# Minibinder design against a DsbD N-terminal domain-containing protein

The target is a thiol:disulfide interchange protein DsbD N-terminal domain-containing protein from a Gemmatimonadota bacterium.

Target sequence: MRLIAALLLVATAACQGPGGRAGGAGRAPLVVFEAGPPLRLMAAPGVRINARLKPALELDGGMVLRFDSPYLTADSAYFAAPPTAALPSGPRRGTLRVSVCPSGERLCRSLEMTVAW

Starting binder: LEKLIKIVLNVIKDDPDFSKLTEDDIRRILEAFLKGEEVKVGPFTVERESENMLSVTVTVDGRERPLYIDVKDKPIAVMLGPPGSAAAAAAAQ

The two are predicted to dock like this:
Amino acid sequence: MRLIAALLLVATAACQGPGGRAGGAGRAPLVVFEAGPPLRLMAAPGVRINARLKPALELDGGMVLRFDSPYLTADSAYFAAPPTAALPSGPRRGTLRVSVCPSGERLCRSLEMTVAW
Amino acid sequence: LEKLIKIVLNVIKDDPDFSKLTEDDIRRILEAFLKGEEVKVGPFTVERESENMLSVTVTVDGRERPLYIDVKDKPIAVMLGPPGSAAAAAAAQ
């Protein structure tokens, strides 16, 4: 009976405490680029996209697309809905620059990724 | 899925760390992903990130550099992290 109770505690599962994404930061992307019309940036859970530095995609030809949304958080610092840009004609490859901010913090990180569709 | 393979090749062909991946390597990675199977390709770590997304990661100078491939019915986004040295310099400046 006591041994079963000890197994039930699965206290060894104490490793489950941090169920958040913080532990997997190096694997999952913080922002997912969605190439449908319109182009859209999807933030990972617990991540916000800085609305005061609009995301930008510089296409191989030099054209720059800016992502925006009219739906902002109450403090206007972050997008409340995924920001979008019009689907371009021409090159379908470029450098995405986006500022992302962990929830509940003021620190933001610049991300730079080559994207293609 | 031939279109997806071409998109991936276009992203990596000029990249010093990922250009080693051949069309055949990419095909094997994608086919394994769709079958729910594991695959090993040279120095690259291939992992499933979600139902429709995989990562191909290489470590360069102690930094992980991911290539993300979104495998959906729609046109697919492929996202490749910056080169370590160039990205670090650009971030500083």

All structures and binding outcomes here are computed predictions, and none comes from an experiment.

## Step 1: E47K+I76K+A77E

E47K+I76K+A77E is predicted to impair binding, so the starting design remains the reference. Charge reversal at binder position 47, in the first strand, removes a salt bridge to target Arg27, a plausible cost. In the fourth strand, Lys76 stays marginal, while Glu77 gains a hydrogen bond to the target's Ala35 backbone but brings an acid near its Glu34. The binder also shifts.

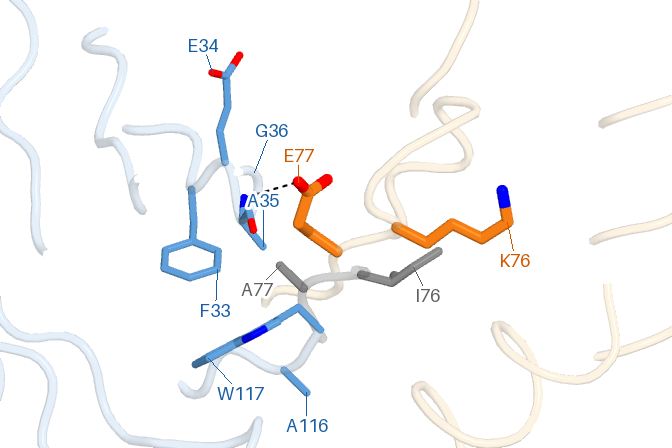
A77E and I76K near target Phe33, Glu34, Ala35 and Ala116, with old side chains gray, new ones orange and target residues blue. Throughout, dashed lines are the polar contacts of just the one model drawn; only those that persist from model to model count as bonds in the text.

## Step 2: V11A+E49L+P75N

V11A+E49L+P75N is expected to help and becomes the reference. Binder Ala11 and Leu49 make lighter contact than their predecessors, while Asn75 rests against target Glu34 instead of Ala35. On the binder's first helix, Lys3 moves away from the like-charged target Arg92 and Lys13 meets Arg93. These contacts offer no clear explanation for the gain.

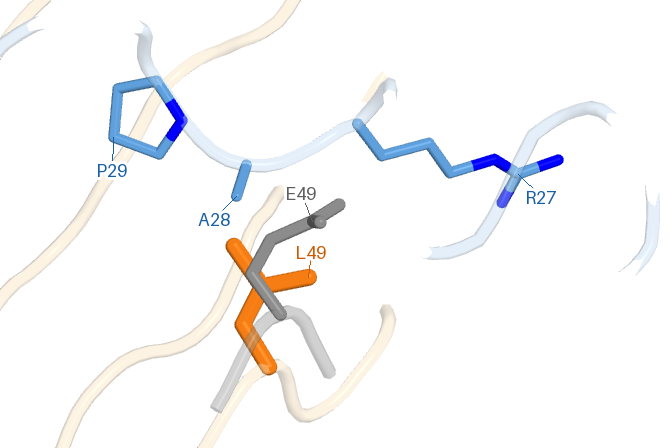
E49L beside target Arg27, Ala28 and Pro29.

## Step 3: E47L+E64Y+D70S

E47L+E64Y+D70S is predicted to be tolerated, and the reference stands. Binder Tyr64 gains contact with target Gly24 and Ala25, Leu47 skims the same loop, and Ser70 sits clear. Binder Tyr68 loses its packing against target Arg27, so one loop contact may simply replace another.

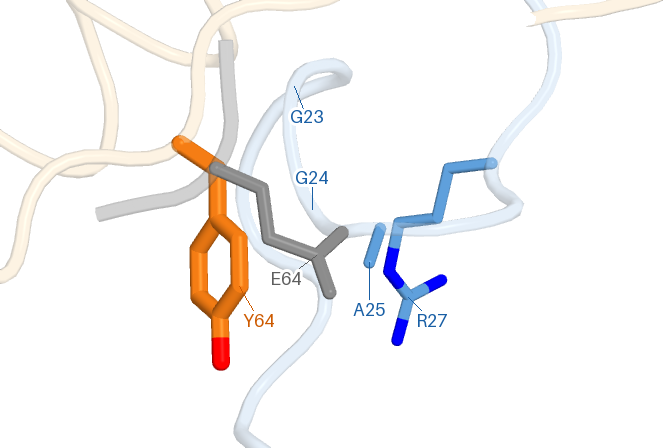
E64Y near target Gly24, Ala25 and Arg27.

## Step 4: A11K+V78A+G81W+A92L

With A11K+V78A+G81W+A92L, the binder is far less likely to bind, by the model, and has no reliable placement. In the reference, binder Val78 pairs its backbone with target Ala116, and Gly81 lies by target Glu112 and Met113. Tryptophan could crowd this strand pairing, or Lys11 could repel target Arg93, but neither effect is isolated.

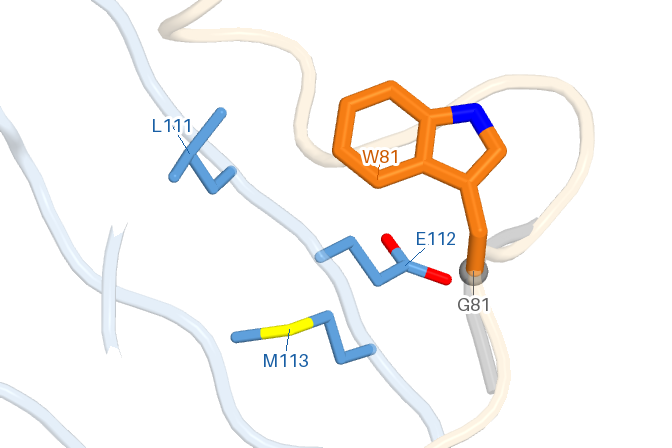
G81W overlaid on the reference pose, near target Leu111, Glu112 and Met113.

## Step 5: K13N+K72N+Q93W

K13N+K72N+Q93W leaves predicted binding about unchanged and is not kept. Binder Asn13 removes a like charge beside target Arg93, while Asn72 gives up the salt bridge to target Glu34. As the binder shifts, its terminal Trp93 finds target Leu30, Val100, Pro102 and Arg109. Gains and losses may cancel.

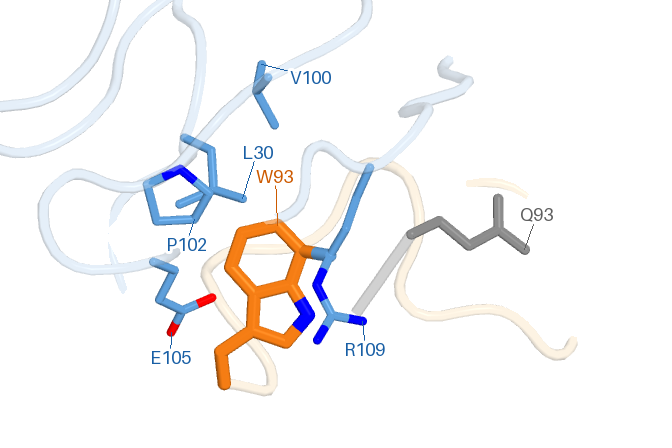
Q93W near target Leu30, Val100, Pro102 and Arg109, with the old binder overlaid on the new pose.

## Step 6: N10D+A77Y+V78M+M79H

N10D+A77Y+V78M+M79H is predicted to be severely damaging, leaving no dependable complex. Alongside the helix substitution, it rewrites the middle of the binder's fourth strand. There, Met79 normally nestles among target Pro29, Val32, Phe33 and Met113. Polar histidine probably suits that greasy patch poorly, and Tyr77 may be too bulky beside target Phe33.

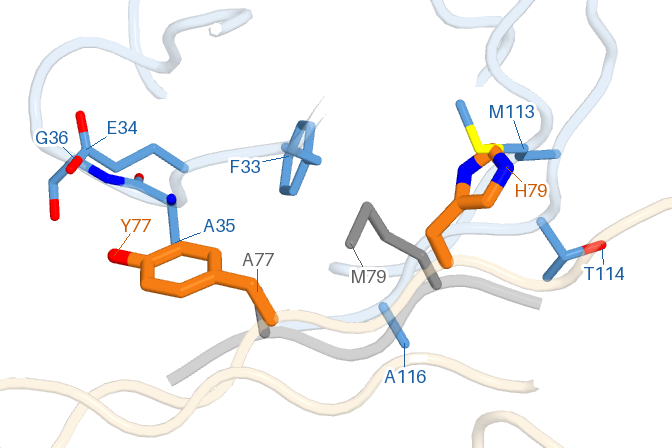
M79H and A77Y overlaid on the reference pose, near target Phe33, Ala35 and Met113.

## Step 7: A11K+I76T+M79Q

A11K+I76T+M79Q is expected to hurt badly, and the binder again finds no trustworthy position. Glutamine approximates methionine's size but would put an amide into the hydrophobic patch. Binder Ile76 had little target contact to lose. Lys11 also appears in step 4, so it remains as much a suspect as Gln79.

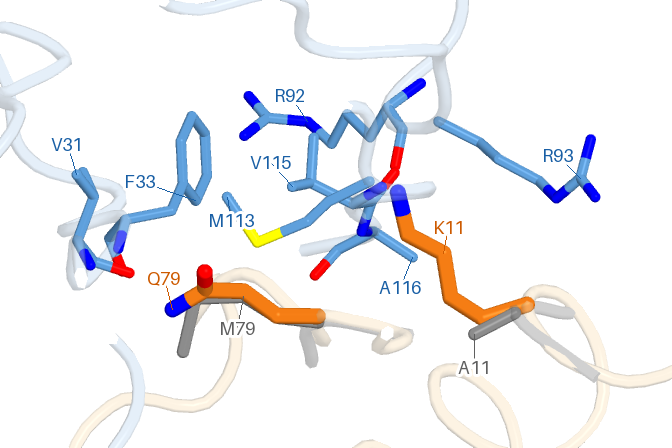
M79Q and A11K overlaid on the reference pose, near target Phe33, Arg93, Met113 and Ala116.

## Step 8: A11S+A90I+A91G

The model finds A11S+A90I+A91G about neutral, so the reference holds. Binder Ser11 keeps alanine's light contacts, suggesting that a small polar group fits. In the tail, Ile90 pairs its backbone with target Leu30 and leans on Met113, and Gly91 skirts the nearby loop. Binder Tyr68 loses its packing with target Arg27, perhaps offsetting this.

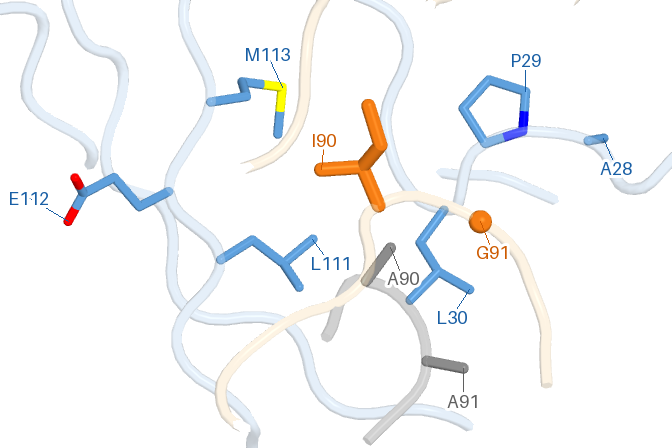
A90I and A91G near target Pro29, Leu30 and Met113.

## Step 9: N10D+D70F+L80K

N10D+D70F+L80K is predicted to be tolerated but is not adopted. Binder Asp10 retains a hydrogen bond with target Arg93, and Phe70 settles against target Val32. Binder Lys80 preserves the main-chain bond to target Thr114, suggesting that this position's backbone matters more than its hydrophobicity.

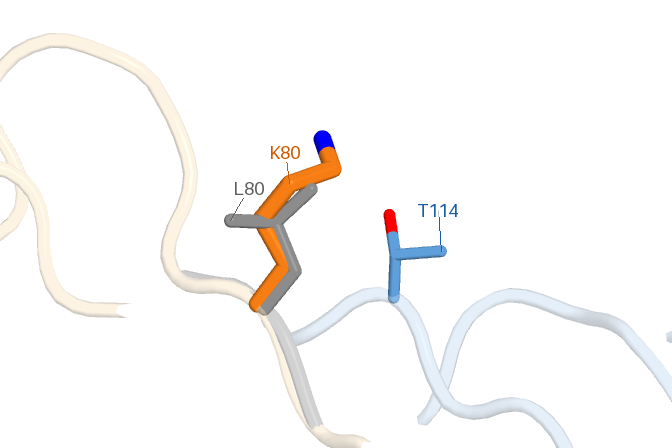
L80K beside target Thr114.

## Step 10: A11V+L49E+N75S+P82K

Predicted binding hardly changes with A11V+L49E+N75S+P82K, and the reference stays. Restored binder Val11 and Glu49 contact the target more closely, while Ser75 loosens. Lys82, just past the fourth strand, supplies the backbone NH that proline lacks, pairing with target Glu112, and also bonds to target Thr95. The binder shifts, however, and its Met79 loses target Met113, possibly cancelling the benefit.

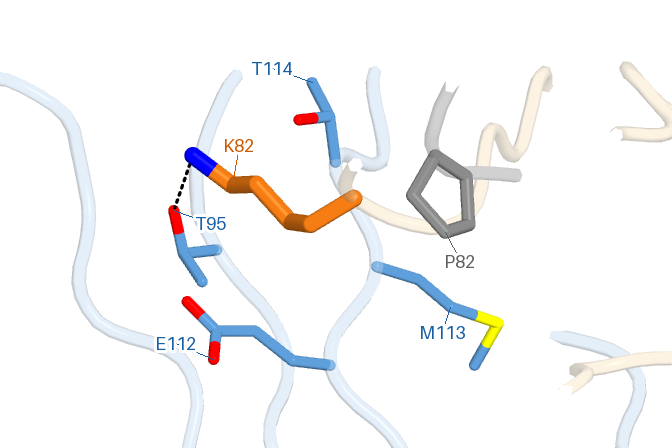
P82K near target Thr95, Glu112 and Thr114.

## Step 11: A11G+M53L+M79K

A11G+M53L+M79K is predicted to impair binding drastically, with no reliable complex. Binder Met53, in the second strand, and Met79 both cover target Pro29 and Val32 in the reference. Burying a lysine there is the likeliest problem, although Leu53 changes the shape and Gly11 could weaken the helix.

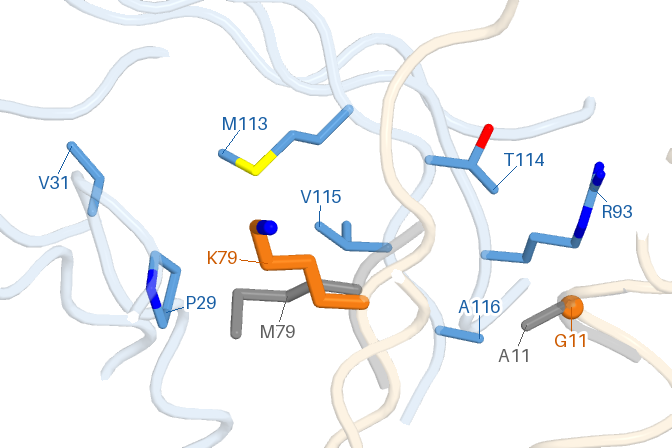
M79K and A11G overlaid on the reference pose, near target Pro29, Arg93, Met113 and Val115.

## Step 12: D70F+K72D+N75T+L80P

D70F+K72D+N75T+L80P is expected to hurt and is dropped. Binder Pro80 loses the backbone bond to target Thr114 that lysine preserved, and Asp72 loses the bridge to target Glu34. The binder shifts: Phe70 and Thr75 gain contacts, but both Met53 and Met79 leave target Val32. Since Phe70 and removal of Lys72 each appear in neutral steps, disrupted strand pairing is a reasonable explanation.

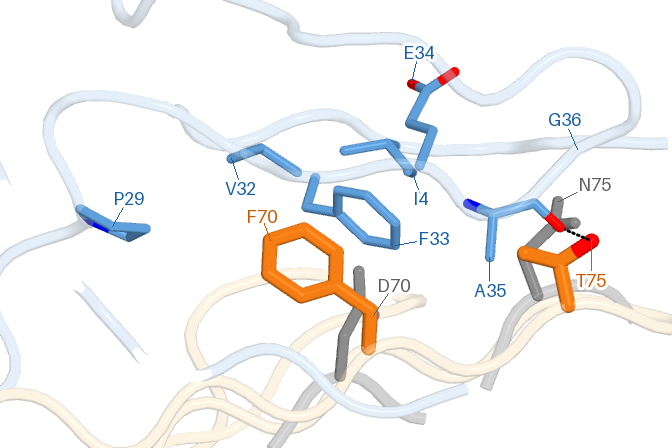
N75T and D70F near target Ile4, Val32, Glu34 and Ala35.

## Step 13: I7T+A77L+P82K

I7T+A77L+P82K is predicted to be advantageous and gives a new reference. Binder Thr7 keeps isoleucine's contacts with target Ala116 and Trp117. Leu77 reaches target Ala35 as well as Phe33, and Lys82 lies against the oppositely charged target Glu112. In the shifted complex, binder Ala11 bonds with target Arg93 and binder Ala90 meets target Leu30. No single substitution can be credited.

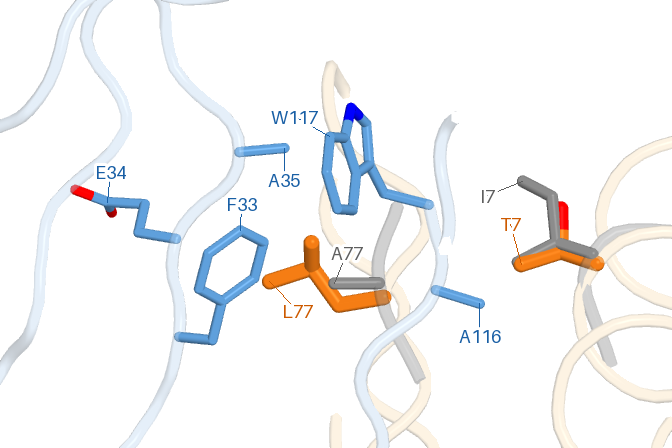
A77L and I7T near target Phe33, Ala35, Ala116 and Trp117.

## Step 14: Y68E+D70Q+A86P

Y68E+D70Q+A86P makes the design less likely to bind, by the model, and is discarded. In the third strand, binder Tyr68 spans target Arg27 through Pro29, whereas glutamate reaches only Pro29. Gln70 adds little, and Pro86, in a short binder helix, loses target Leu111. Reduced nonpolar packing may outweigh the new backbone pairing between binder Lys82 and target Glu112.

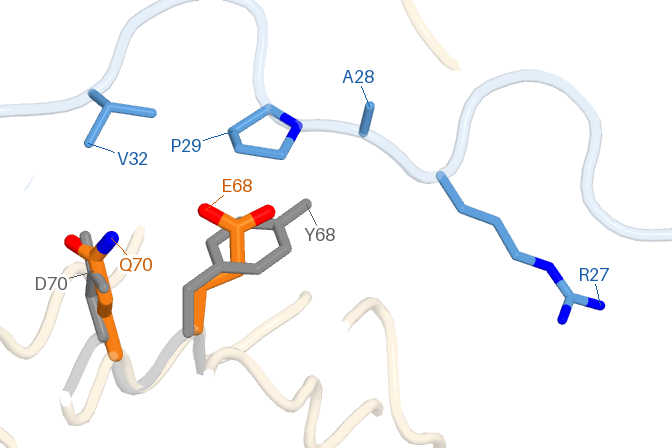
Y68E and D70Q near target Arg27, Ala28, Pro29 and Val32.

## Step 15: D70N+D73G+L77A+G81P

D70N+D73G+L77A+G81P is predicted to improve binding and becomes the reference. Ala77 returns, so leucine is not essential. Binder Asn70 and Pro81 contact the target only lightly, and Gly73 makes no steady contact. Removing acids may ease the approach to target Glu34, and proline may stiffen the strand's end. Binder Asp14 gains a salt bridge to target Arg93, while binder Glu47 trades its bridge with target Arg27 for a bond to the Gly26 backbone.

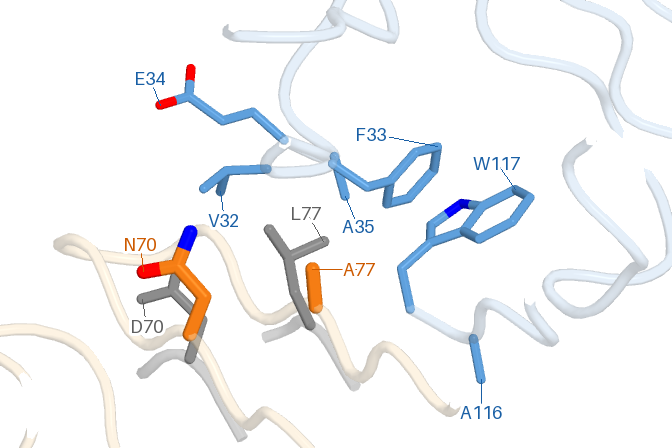
L77A and D70N near target Val32, Phe33, Glu34 and Ala35.

## Step 16: A77V+P81Y+A88L

A77V+P81Y+A88L is expected to hurt, so the reference is retained. Binder Val77 spreads across target Phe33 through Ala35, Tyr81 reaches target Pro29, Leu111 and Met113, and Leu88 grazes target Arg109. The binder shifts, exchanging contacts with target Gly26 for Arg27. The added packing does not explain the decline, though bulk at position 81 may displace the strand.

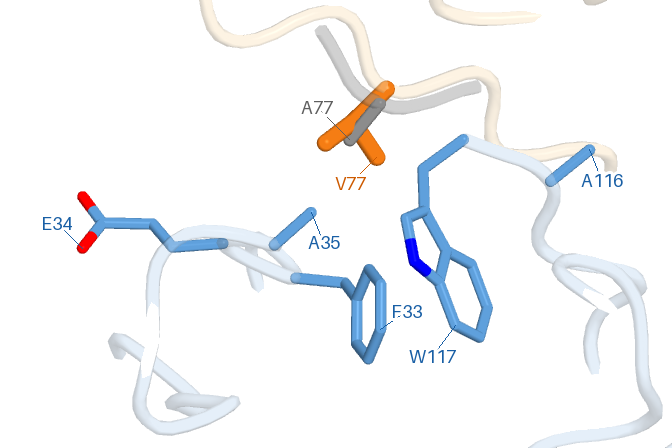
A77V near target Phe33, Glu34 and Ala35.

## Step 17: N10E+A11E+A86L

N10E+A11E+A86L is predicted to be highly damaging and is not kept. Binder Glu11 bonds to target Thr114, and Leu86 meets target Arg109. Yet binder Glu10, Lys13 and Asp14 all lose their hold on target Arg93, despite the added negative charge. A long side chain at position 11 may pry the helix away from that arginine.

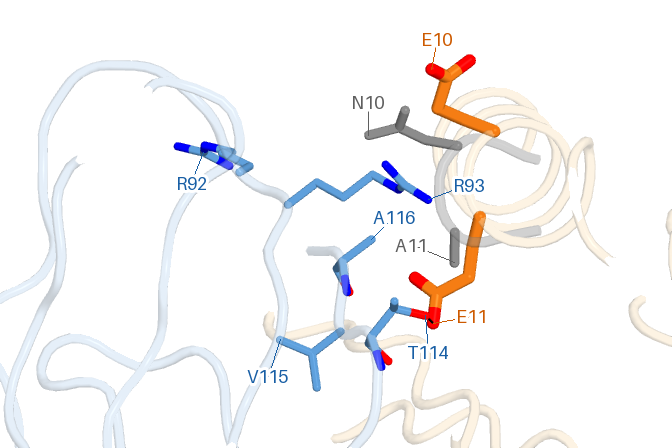
A11E and N10E near target Arg93, Thr114 and Val115.

## Step 18: Y68F+N75S+K82H

Y68F+N75S+K82H is expected to help and becomes the reference. Binder Phe68 keeps target Pro29 without needing a hydroxyl, and Ser75 sits clear. His82 retains the backbone pairing with target Glu112, adds hydrogen bonds to Glu112 and Thr114, and rests against Met113. The binder's tail also engages target Arg27, Leu30 and Leu111. Histidine's network is an attractive explanation, although it is not tested alone.

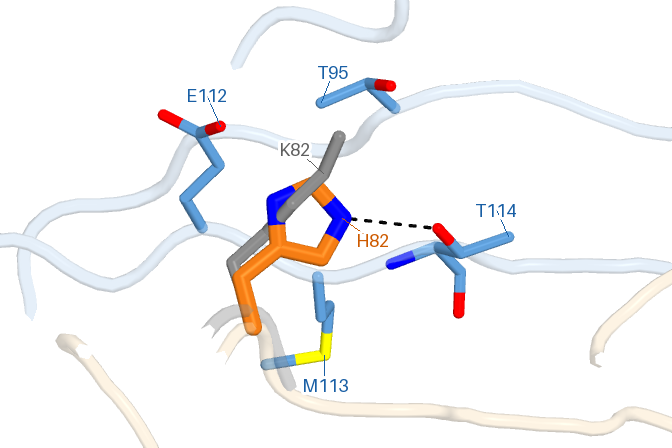
K82H near target Glu112, Met113 and Thr114.

## What the predictions favor

The design from step 18 is the best overall. It is far more likely to bind than the start, by the model, and its interface is confidently predicted. It carries I7T+V11A+E49L+Y68F+D70N+D73G+P75S+G81P+P82H.

Final binder: LEKLIKTVLNAIKDDPDFSKLTEDDIRRILEAFLKGEEVKVGPFTVERLSENMLSVTVTVDGRERPLFINVKGKSIAVMLPHPGSAAAAAAAQ

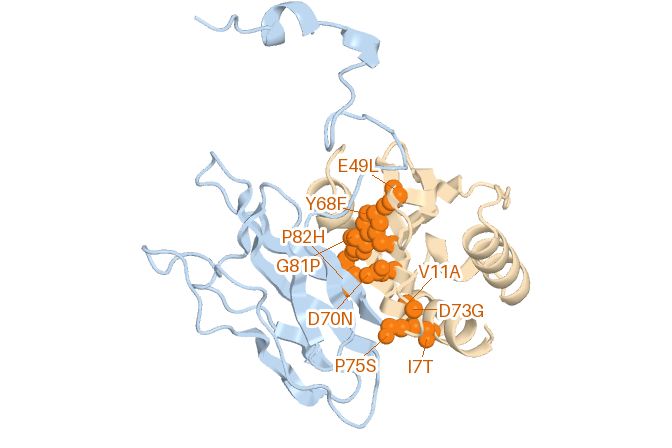
The final complex, with the target pale blue, the binder pale orange and side chains that differ from the start as orange spheres.

The predictions favor a binder strand that pairs with the target's, through binder positions 78, 80 and 82 opposite target Ala116, Thr114 and Glu112. Position 80 accepts leucine or lysine, while the best design has valine at 78 and hydrogen-bonding histidine at 82. Beside this strand, binder Met79, Met53 and an aromatic ring at 68 share the hydrophobic target surface of Pro29, Val32, Phe33 and Met113. Alanine or leucine suits binder position 77.

On the first helix, the predictions favor alanine, serine or valine at position 11, with Thr7 against target Ala116 and Trp117, and Asn10 and Asp14 engaging target Arg93. Binder Lys72 complements target Glu34 but appears dispensable, and extra tail contacts do not reliably help.

The features to avoid appear to be polar or charged residues at binder position 79, long charged ones at 11, proline at 80, large aromatics at 81 and glutamate in place of the ring at 68. Each is seen only alongside other substitutions, so these remain inferences from the predictions.